The target is Cmr5, a CRISPR type III-B/RAMP module-associated protein from Treponema.

Target sequence: MNTSINKASRNKMLALIHLQKNKAKITDEQYIGILLDHAGVDSASKIENIKQFKSVIDALNKILIAQGKAPLGSSQNFTPQSQRFLNAVRAKANAVLGNHSKNRLQGYLNKMGKSCLEDCSMRELRRVMGFLSIIEKKY

Starting minibinder sequence: SLANMSPIERIKEIIRRILERPMFTIVKMLVVLRKEKKRLKKQGKAGSPVGRAVEGAIETLVREYQVLNRQRNALD

Structure prediction before any mutation:
């Protein structure tokens, strides 16, 4: 099973954790305790796999919810299933892009306000997959 | 509370509290060491003897926390 995290997705999860920490205004002790309990690390930069990221993100969202604040992000975007789906979309884009579709994919992403596939939510990735399927069938 | 627990659950909760005391102490030490690591990095001293000693202490304390956490999780 492929549990690897691509660099762009990793950077987004790290940024999310930093935003959650700042919004929750928790102490350094509370934050490091969460990292140790849920990921076995002393720094978010040392988190290596999606399971660890999901556990930390979920814990910080529970704190935000307990404070009456809206949660930030969704850990479901970082499940093994969502990573497999991103890889499948990336593979299909690679296959289709060799058919003069590269500029059209980027145009579609730009219309969604996204610079790359790694920035997309699961819903946005489903839209990209549909778009790629349309391109593939027409040509 | 302990009063609402079976005898076995009471023993597990006592052991959990015994484990959590050193775990919290480790977290406090890690907060201090991480601040010192950041300070040394800003001074360009992360690779110095003191920088390596701070990083080694962090790694040791993280391992000790993990052992205690595994023992705590085994109670469940």
């Amino acid at each position: 099973m492929n549990t690897s995290i691509n660099k762009a997705s990793r950077n987004k999860m790290l940024a999310l954790i930093h935003l959650q920490k700042n919004k929750a205004k928790i102490t350094d002790e509370q934050y490091i305790g969460i990292l140790l309990d849920h990921a076995g690390v002393d720094s978010a930069s040392k988190i290596e796999n999606i399971k660890q990221f999901k556990s930390v993100i979920d814990a910080l969202n529970k704190i935000l919810i307990a404070q009456g604040k809206a949660p930030l992000g969704s850990s479901q975007n970082f499940t093994p299933q969502s990573q497999r789906f991103l890889n499948a979309v990336r593979a299909k884009a690679n296959a289709v892009l060799g058919n003069h579709s590269k500029n059209r994919l980027q145009g579609y992403l730009n219309k969604m306000g996204k610079s790359c596939l790694e920035d997309c939510s699961m819903r946005e990735l489903r839209r990209v997959m549909g778009f790629l399927s349309i391109i593939e069938k027409k040509y | 509370s302990l009063a609402n627990m079976s005898p076995i659950e009471r023993i597990k909760e006592i052991i959990r509290r015994i484990l959590e005391r050193p775990m919290f102490t480790i977290v406090k030490m890690l907060v201090v060491l991480r601040k010192e690591k950041k300070r040394l990095k800003k001074q360009g001293k992360a690779g110095s003897p003191v920088g390596r000693a701070v990083e080694g202490a962090i790694e040791t304390l993280v391992r000790e926390y993990q052992v205690l956490n595994r023992q705590r999780n085994a109670l469940d």

Every structure and outcome described here is a computed prediction, and none is an experimental measurement.

The first trial makes the binder swaps R34→Y and Y65→H in the template, the best design so far, which is initially the starting sequence. R34, on helix 1, lies against target I32 and D42, forming a salt bridge with D42 and a hydrogen bond to its backbone. Y65, on helix 2, rests on target L36 and D37 and hydrogen-bonds to D37. The pair leaves the design a weaker predicted binder and is dropped. The variant cannot be placed reliably on the target, and lost polar contacts at either position could be responsible.

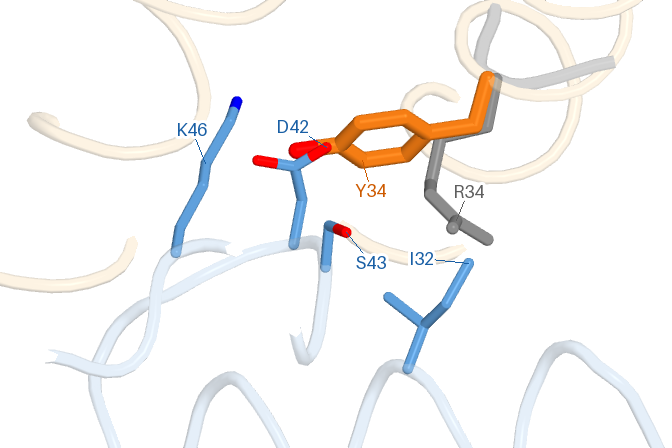
R34→Y laid onto the earlier design's pose, with the old side chain gray, the new one orange, and target I32, D42, S43 and K46 blue. Here and below, any dashes link polar atoms that lie close in one sampled model; the text goes by what most predictions agree on, which may be fewer bonds.

Trial 2 pairs M23→N on helix 1 with N69→K on helix 2. Both old residues graze target D37, and N69 also grazes target L36. The predicted outcome is a more stable complex, and both swaps enter the template. N23 makes no lasting contact, while K69 meets target D37 and hydrogen-bonds to its backbone, a plausible source of the gain. Binder Q66 shifts its hydrogen bond from the backbone of target G40 to that of L36, and binder V31 and V62 lose touch with target I32 and D42, respectively.

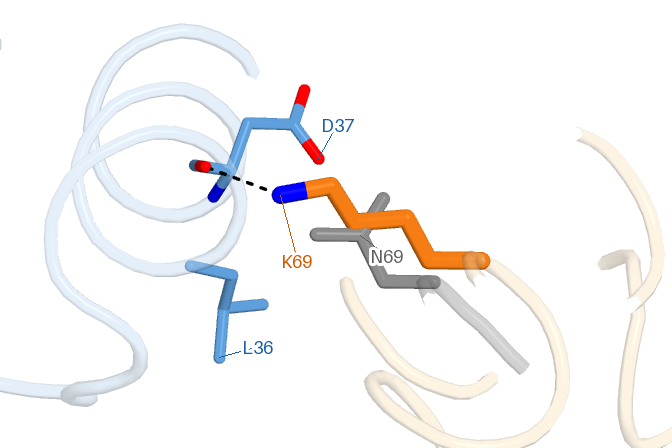
N69→K beside target L36 and D37.

Trial 3 combines L30→W and Q66→H. L30, on helix 1, sits against target I32 and L36, and Q66 bonds to the backbone of target L36. The modelled consequence is greatly weakened binding, so the template stands. No dependable pose emerges. Tryptophan may be too bulky for this hydrophobic patch, though the histidine could also contribute.

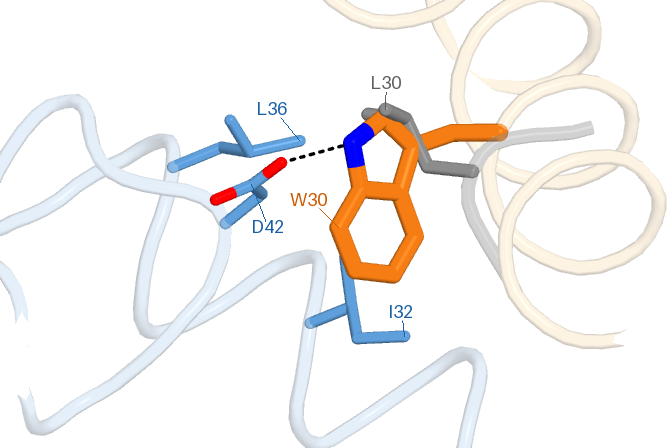
L30→W with target I32, L36 and D42.

Trial 4 makes V27→I and E64→Q. V27, on helix 1, touches target E29 and I32, while E64, on helix 2, has no regular target partner. Under this variant, interaction with the target is predicted to be favoured, and both swaps carry forward. I27 keeps the same partners and Q64 gains none, so the contacts do not explain the improvement. Fuller packing or one less negative charge near an acidic surface might.

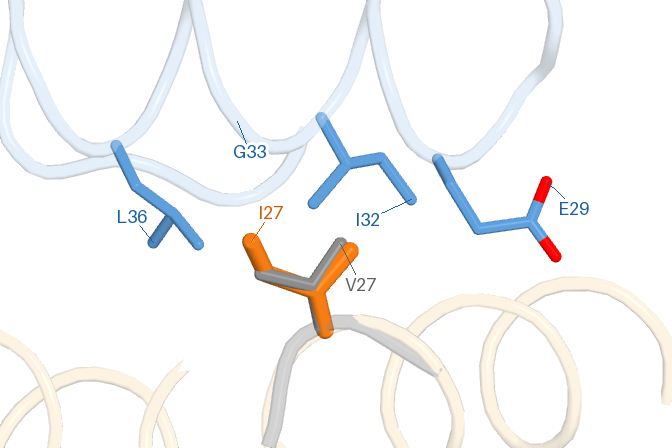
V27→I with target E29, I32, G33 and L36.

Trial 5 tests R34→N alone. In the template, the arginine touches target I32, D42 and S43 and retains its salt bridge and backbone hydrogen bond with D42. The variant is computed to bind about as strongly as the template and is not adopted. N34 keeps only a hydrogen bond to target D42, which suggests that a neutral polar partner can stand in for the salt bridge.

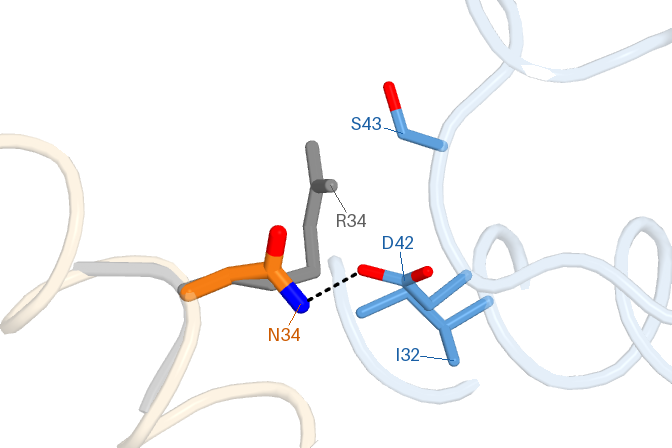
R34→N near target I32, D42 and S43.

Trial 6 joins I27→M with R34→E. I27 rests on target E29 and I32, and R34 on target I32, D42 and S43. These swaps leave a far weaker predicted binder and are discarded. M27 keeps target E29 but trades I32 for G33 and L36, and binder Y65 stops packing against target D37. E34 puts a carboxylate beside target D42. Since neutral asparagine is tolerated here, charge repulsion is a likely cause, although the methionine's share is unknown.

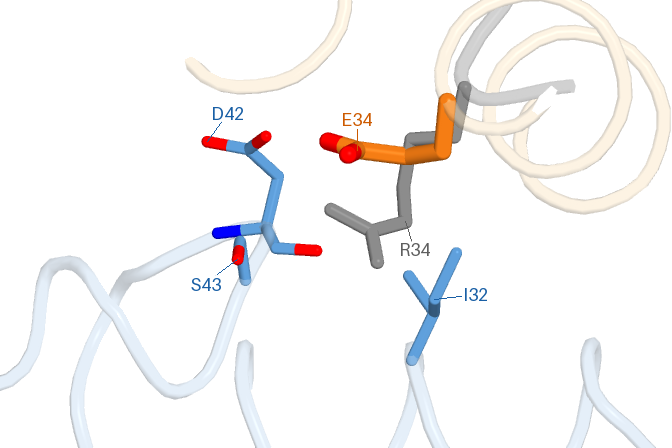
R34→E near target I32, D42 and S43.

Trial 7 makes L30→D and V62→L. L30 covers target I32 and L36, and V62, on helix 2, meets target L36 and D42. The computed outcome is a severely destabilized complex, and neither swap is kept. The binding pose is uncertain. Burying a charge against hydrophobic side chains is probably costly, and the larger leucine may add crowding.

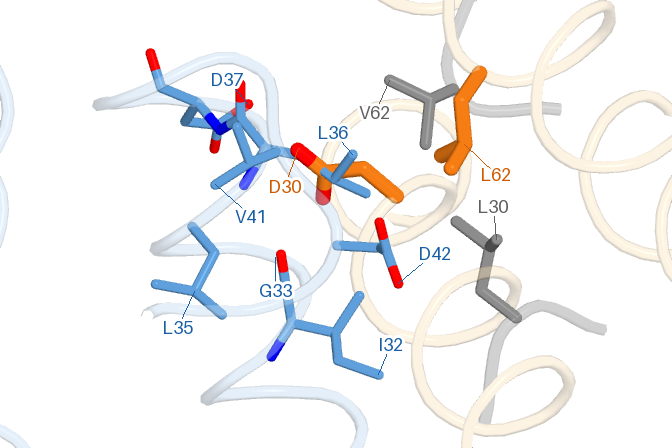
L30→D and V62→L laid onto the earlier design's pose, with target I32, G33, L35, L36, D37, V41 and D42.

Trial 8, N23→M, restores the starting residue where the asparagine has no persistent target contact. The predicted consequence is strengthened binding, and the variant becomes the template. M23 has no persistent contact either, but binder I27 now reaches target G33. The effect may be indirect, as methionine suits a helix better than asparagine does. The result also points to N69→K as the useful half of trial 2.

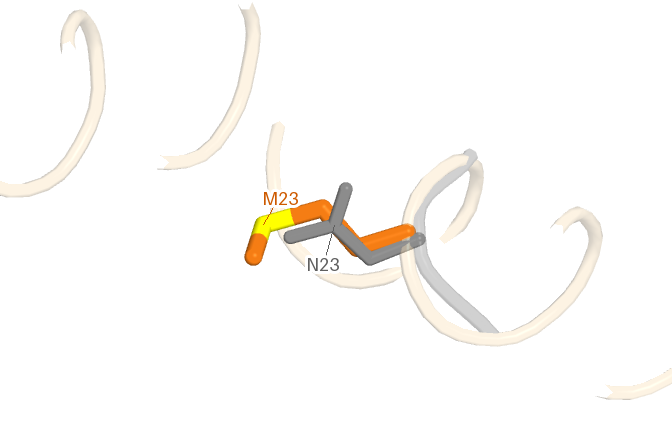
N23→M, with no target residue close enough to be drawn.

Trial 9 is I58→K, at a helix 2 position that leans on target D42. Interaction with the target is expected to be essentially unaffected, and the template keeps I58. K58 forms a salt bridge with target D42 but also approaches target K46. Binder L30 gains contact with D42, while binder R34 loses its packing on target I32 and D42 and its backbone hydrogen bond, and nears target K21. The gains and losses appear to cancel.

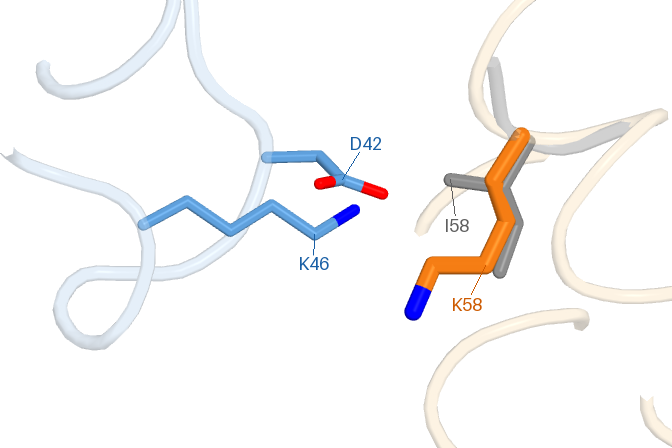
I58→K with target D42 and K46.

Trial 10 makes the single swap V62→Y, replacing a valine that sits against target L36. The variant is predicted to bind far less strongly than the template and is set aside. There is no trustworthy pose to inspect, but the likely reading is that an aromatic ring cannot fit where helix 2 lies close to the target.

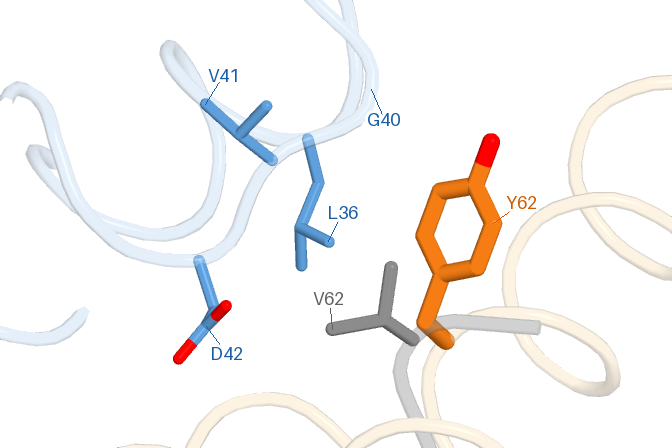
V62→Y with target L36, G40, V41 and D42.

Trial 11 pairs I27→T with E36→I, both on helix 1. I27 contacts target E29, I32 and G33, whereas binder E36 has no settled target contact. The swaps leave an about equally good predicted binder, and the template is unchanged. T27 touches only target E29, and I36 finds no partner. Binder R34 loses target I32, but binder K28 settles against target E29, perhaps offsetting the lost packing.

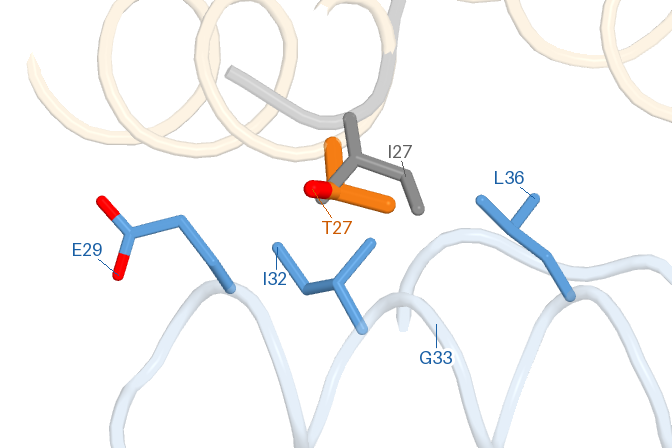
I27→T with target E29, I32, G33 and L36.

Trial 12 is K35→R, at a helix 1 lysine that only brushes target D28. The modelled outcome is a complex of much the same stability, so K35 stays. R35 does form a salt bridge with target D28. Such a pair may add little at the rim of an interface, where water competes for both charges.

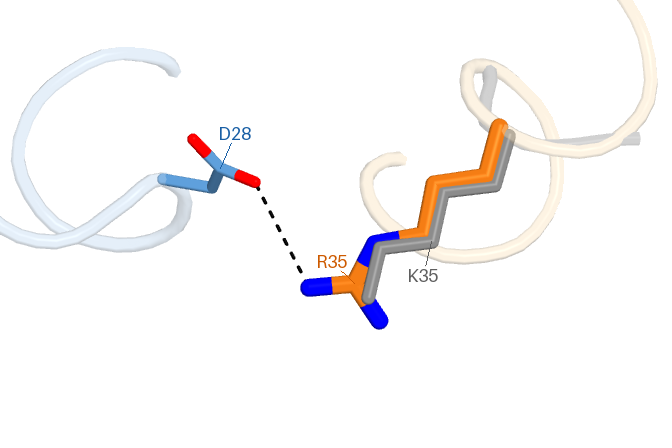
K35→R beside target D28.

Trial 13 combines F24→R and Y65→N. F24, on helix 1, skims target E29, while Y65 lies over target L36 and D37 and hydrogen-bonds to D37. The computed consequence is sharply weakened binding, and the template holds. The variant has no well-defined pose. Asparagine probably cannot reproduce the tyrosine's reach and packing, though the arginine's effect is not separated out.

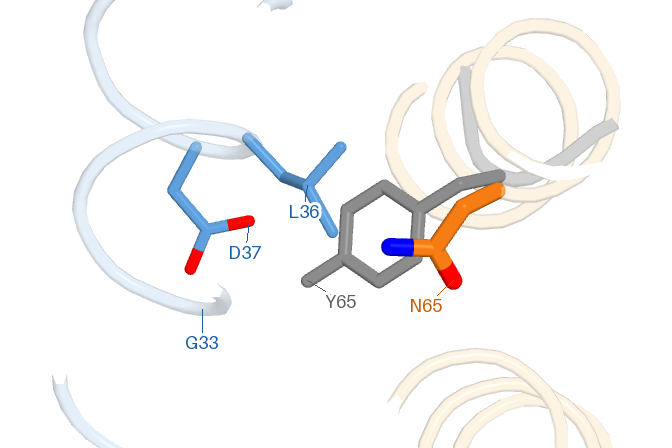
Y65→N laid onto the earlier design's pose, with target G33, L36 and D37.

Trial 14 makes I58→L and Y65→L. I58 touches target D42, and Y65 engages target L36 and D37. Under this variant, interaction is predicted to be strongly disfavoured, and both swaps are dropped. No reliable placement is found. Leucine at 65 is hydrophobic but lacks the ring and hydroxyl, which may explain the loss, although the altered shape at 58 could matter too.

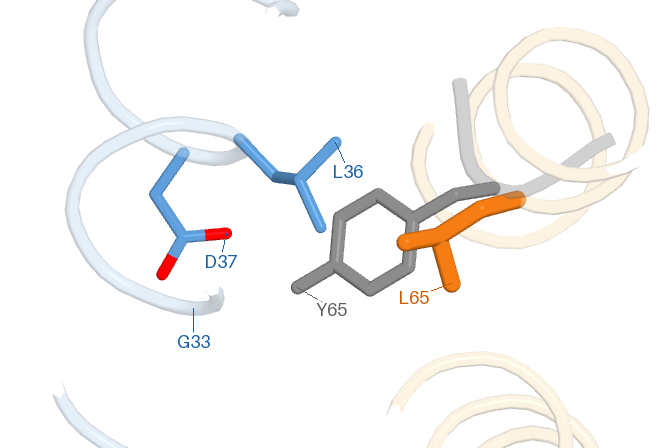
Y65→L with target G33, L36 and D37.

Trial 15 tests K28→N, at a helix 1 position in marginal contact with target E29. The variant is modelled as binding about as strongly as the template, which keeps K28. N28 is just as loosely associated with target E29, suggesting that the lysine's charge contributes little.

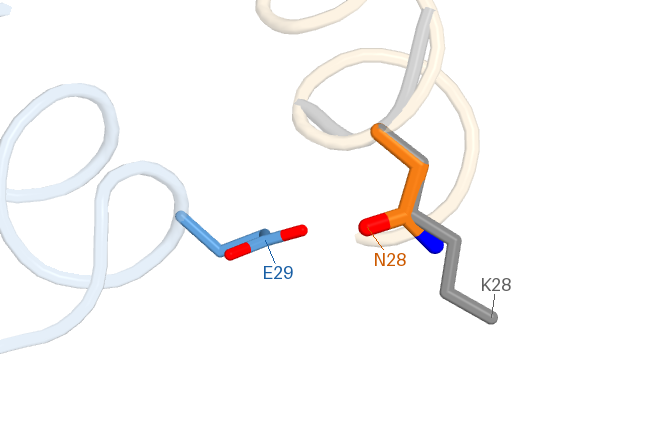
K28→N beside target E29.

Trial 16 takes I27→T on its own, again replacing the side chain that meets target E29, I32 and G33. The swap leaves a comparable predicted binder and is not carried forward. T27 retains target E29 and I32, and binder R34 loses target I32. Binder K28 gains contact with target E29, while binder K69 packs against target D37 and binder R72 forms a salt bridge with it. Threonine's β-branched shape may preserve enough of the fit.

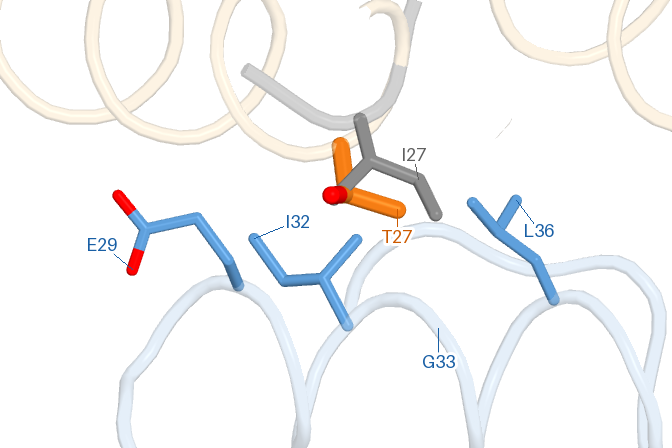
I27→T alongside target E29, I32, G33 and L36.

Trial 17 pairs F24→H with I58→V. F24 lightly touches target E29, and I58 rests on target D42. The predicted outcome leaves the complex about as stable as before, and the template is retained. H24 makes no lasting contact, while V58 still reaches target D42. Binder R34 loses its backbone hydrogen bond and its packing on target I32 and D42, but binder K37 gains a salt bridge with D42, which may compensate.

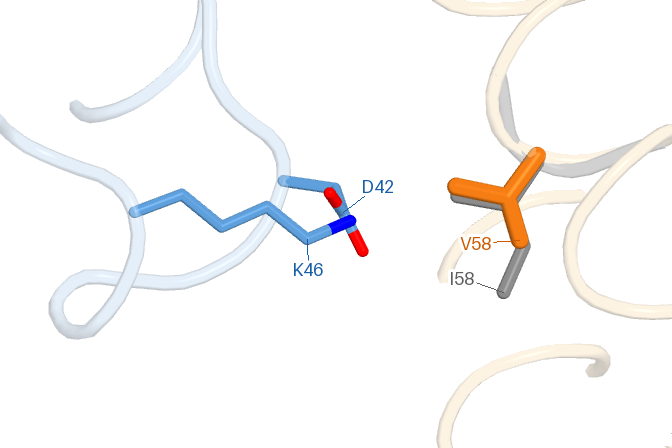
I58→V with target D42 and K46.

Trial 18 makes V31→N and Y65→L. V31, on helix 1, lies against target D28 and E29, and Y65 packs over target L36 and D37 with its hydrogen bond to D37. The expected consequence is much weaker binding, and neither swap is adopted. The pose is again unresolved. Tyrosine removal, shared with trials 1, 13 and 14, is the likeliest cause, but a polar residue at 31 may also hurt.

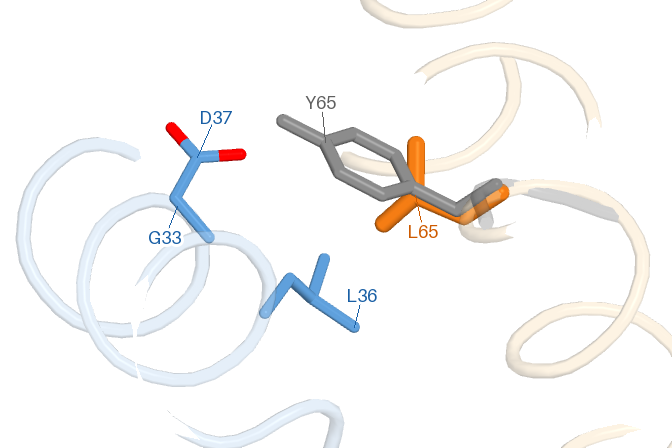
Y65→L laid onto the earlier design's pose, with target G33, L36 and D37.

The best design overall is the template from trial 8, which differs from the start by V27→I, E64→Q and N69→K. It is predicted to bind far better than the starting design, and its interface is modelled with confidence.

Final sequence: SLANMSPIERIKEIIRRILERPMFTIIKMLVVLRKEKKRLKKQGKAGSPVGRAVEGAIETLVRQYQVLKRQRNALD

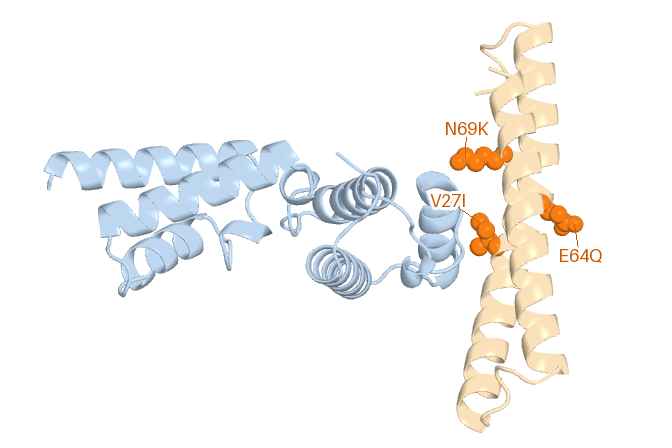
The whole final complex, with the target pale blue, the binder pale orange, and the side chains that differ from the start as orange spheres.

The predictions favour two binder helices that cover the target's hydrophobic I32 and L36 with compact side chains and offer polar partners to its D37 and D42. Binder L30, V62 and Y65 appear to carry the interface: a medium aliphatic residue at 30, a small one at 62, and a tyrosine at 65 that both packs and hydrogen-bonds. Only position 62 is tested alone, so the case for the other two rests on paired swaps.

Around that centre, binder position 27 suits a β-branched residue, with isoleucine and threonine about equal, and V31 packs against target D28 and E29. Binder position 34 favours a hydrogen-bond donor for target D42, either arginine or asparagine. Binder Q66 and K69 bond to the target backbone at L36 and D37, and binder E55 pairs with target K46. Methionine is preferred to asparagine at binder position 23 despite having no lasting contact. Binder positions 24, 28, 35 and 58 tolerate some change, but new salt bridges from 35 or 58 bring no clear predicted gain.

The predictions argue against tyrosine at binder position 62 and, on the less direct evidence of paired swaps, against a bulky or acidic residue at 30, an acid at 34, and loss of the tyrosine at 65.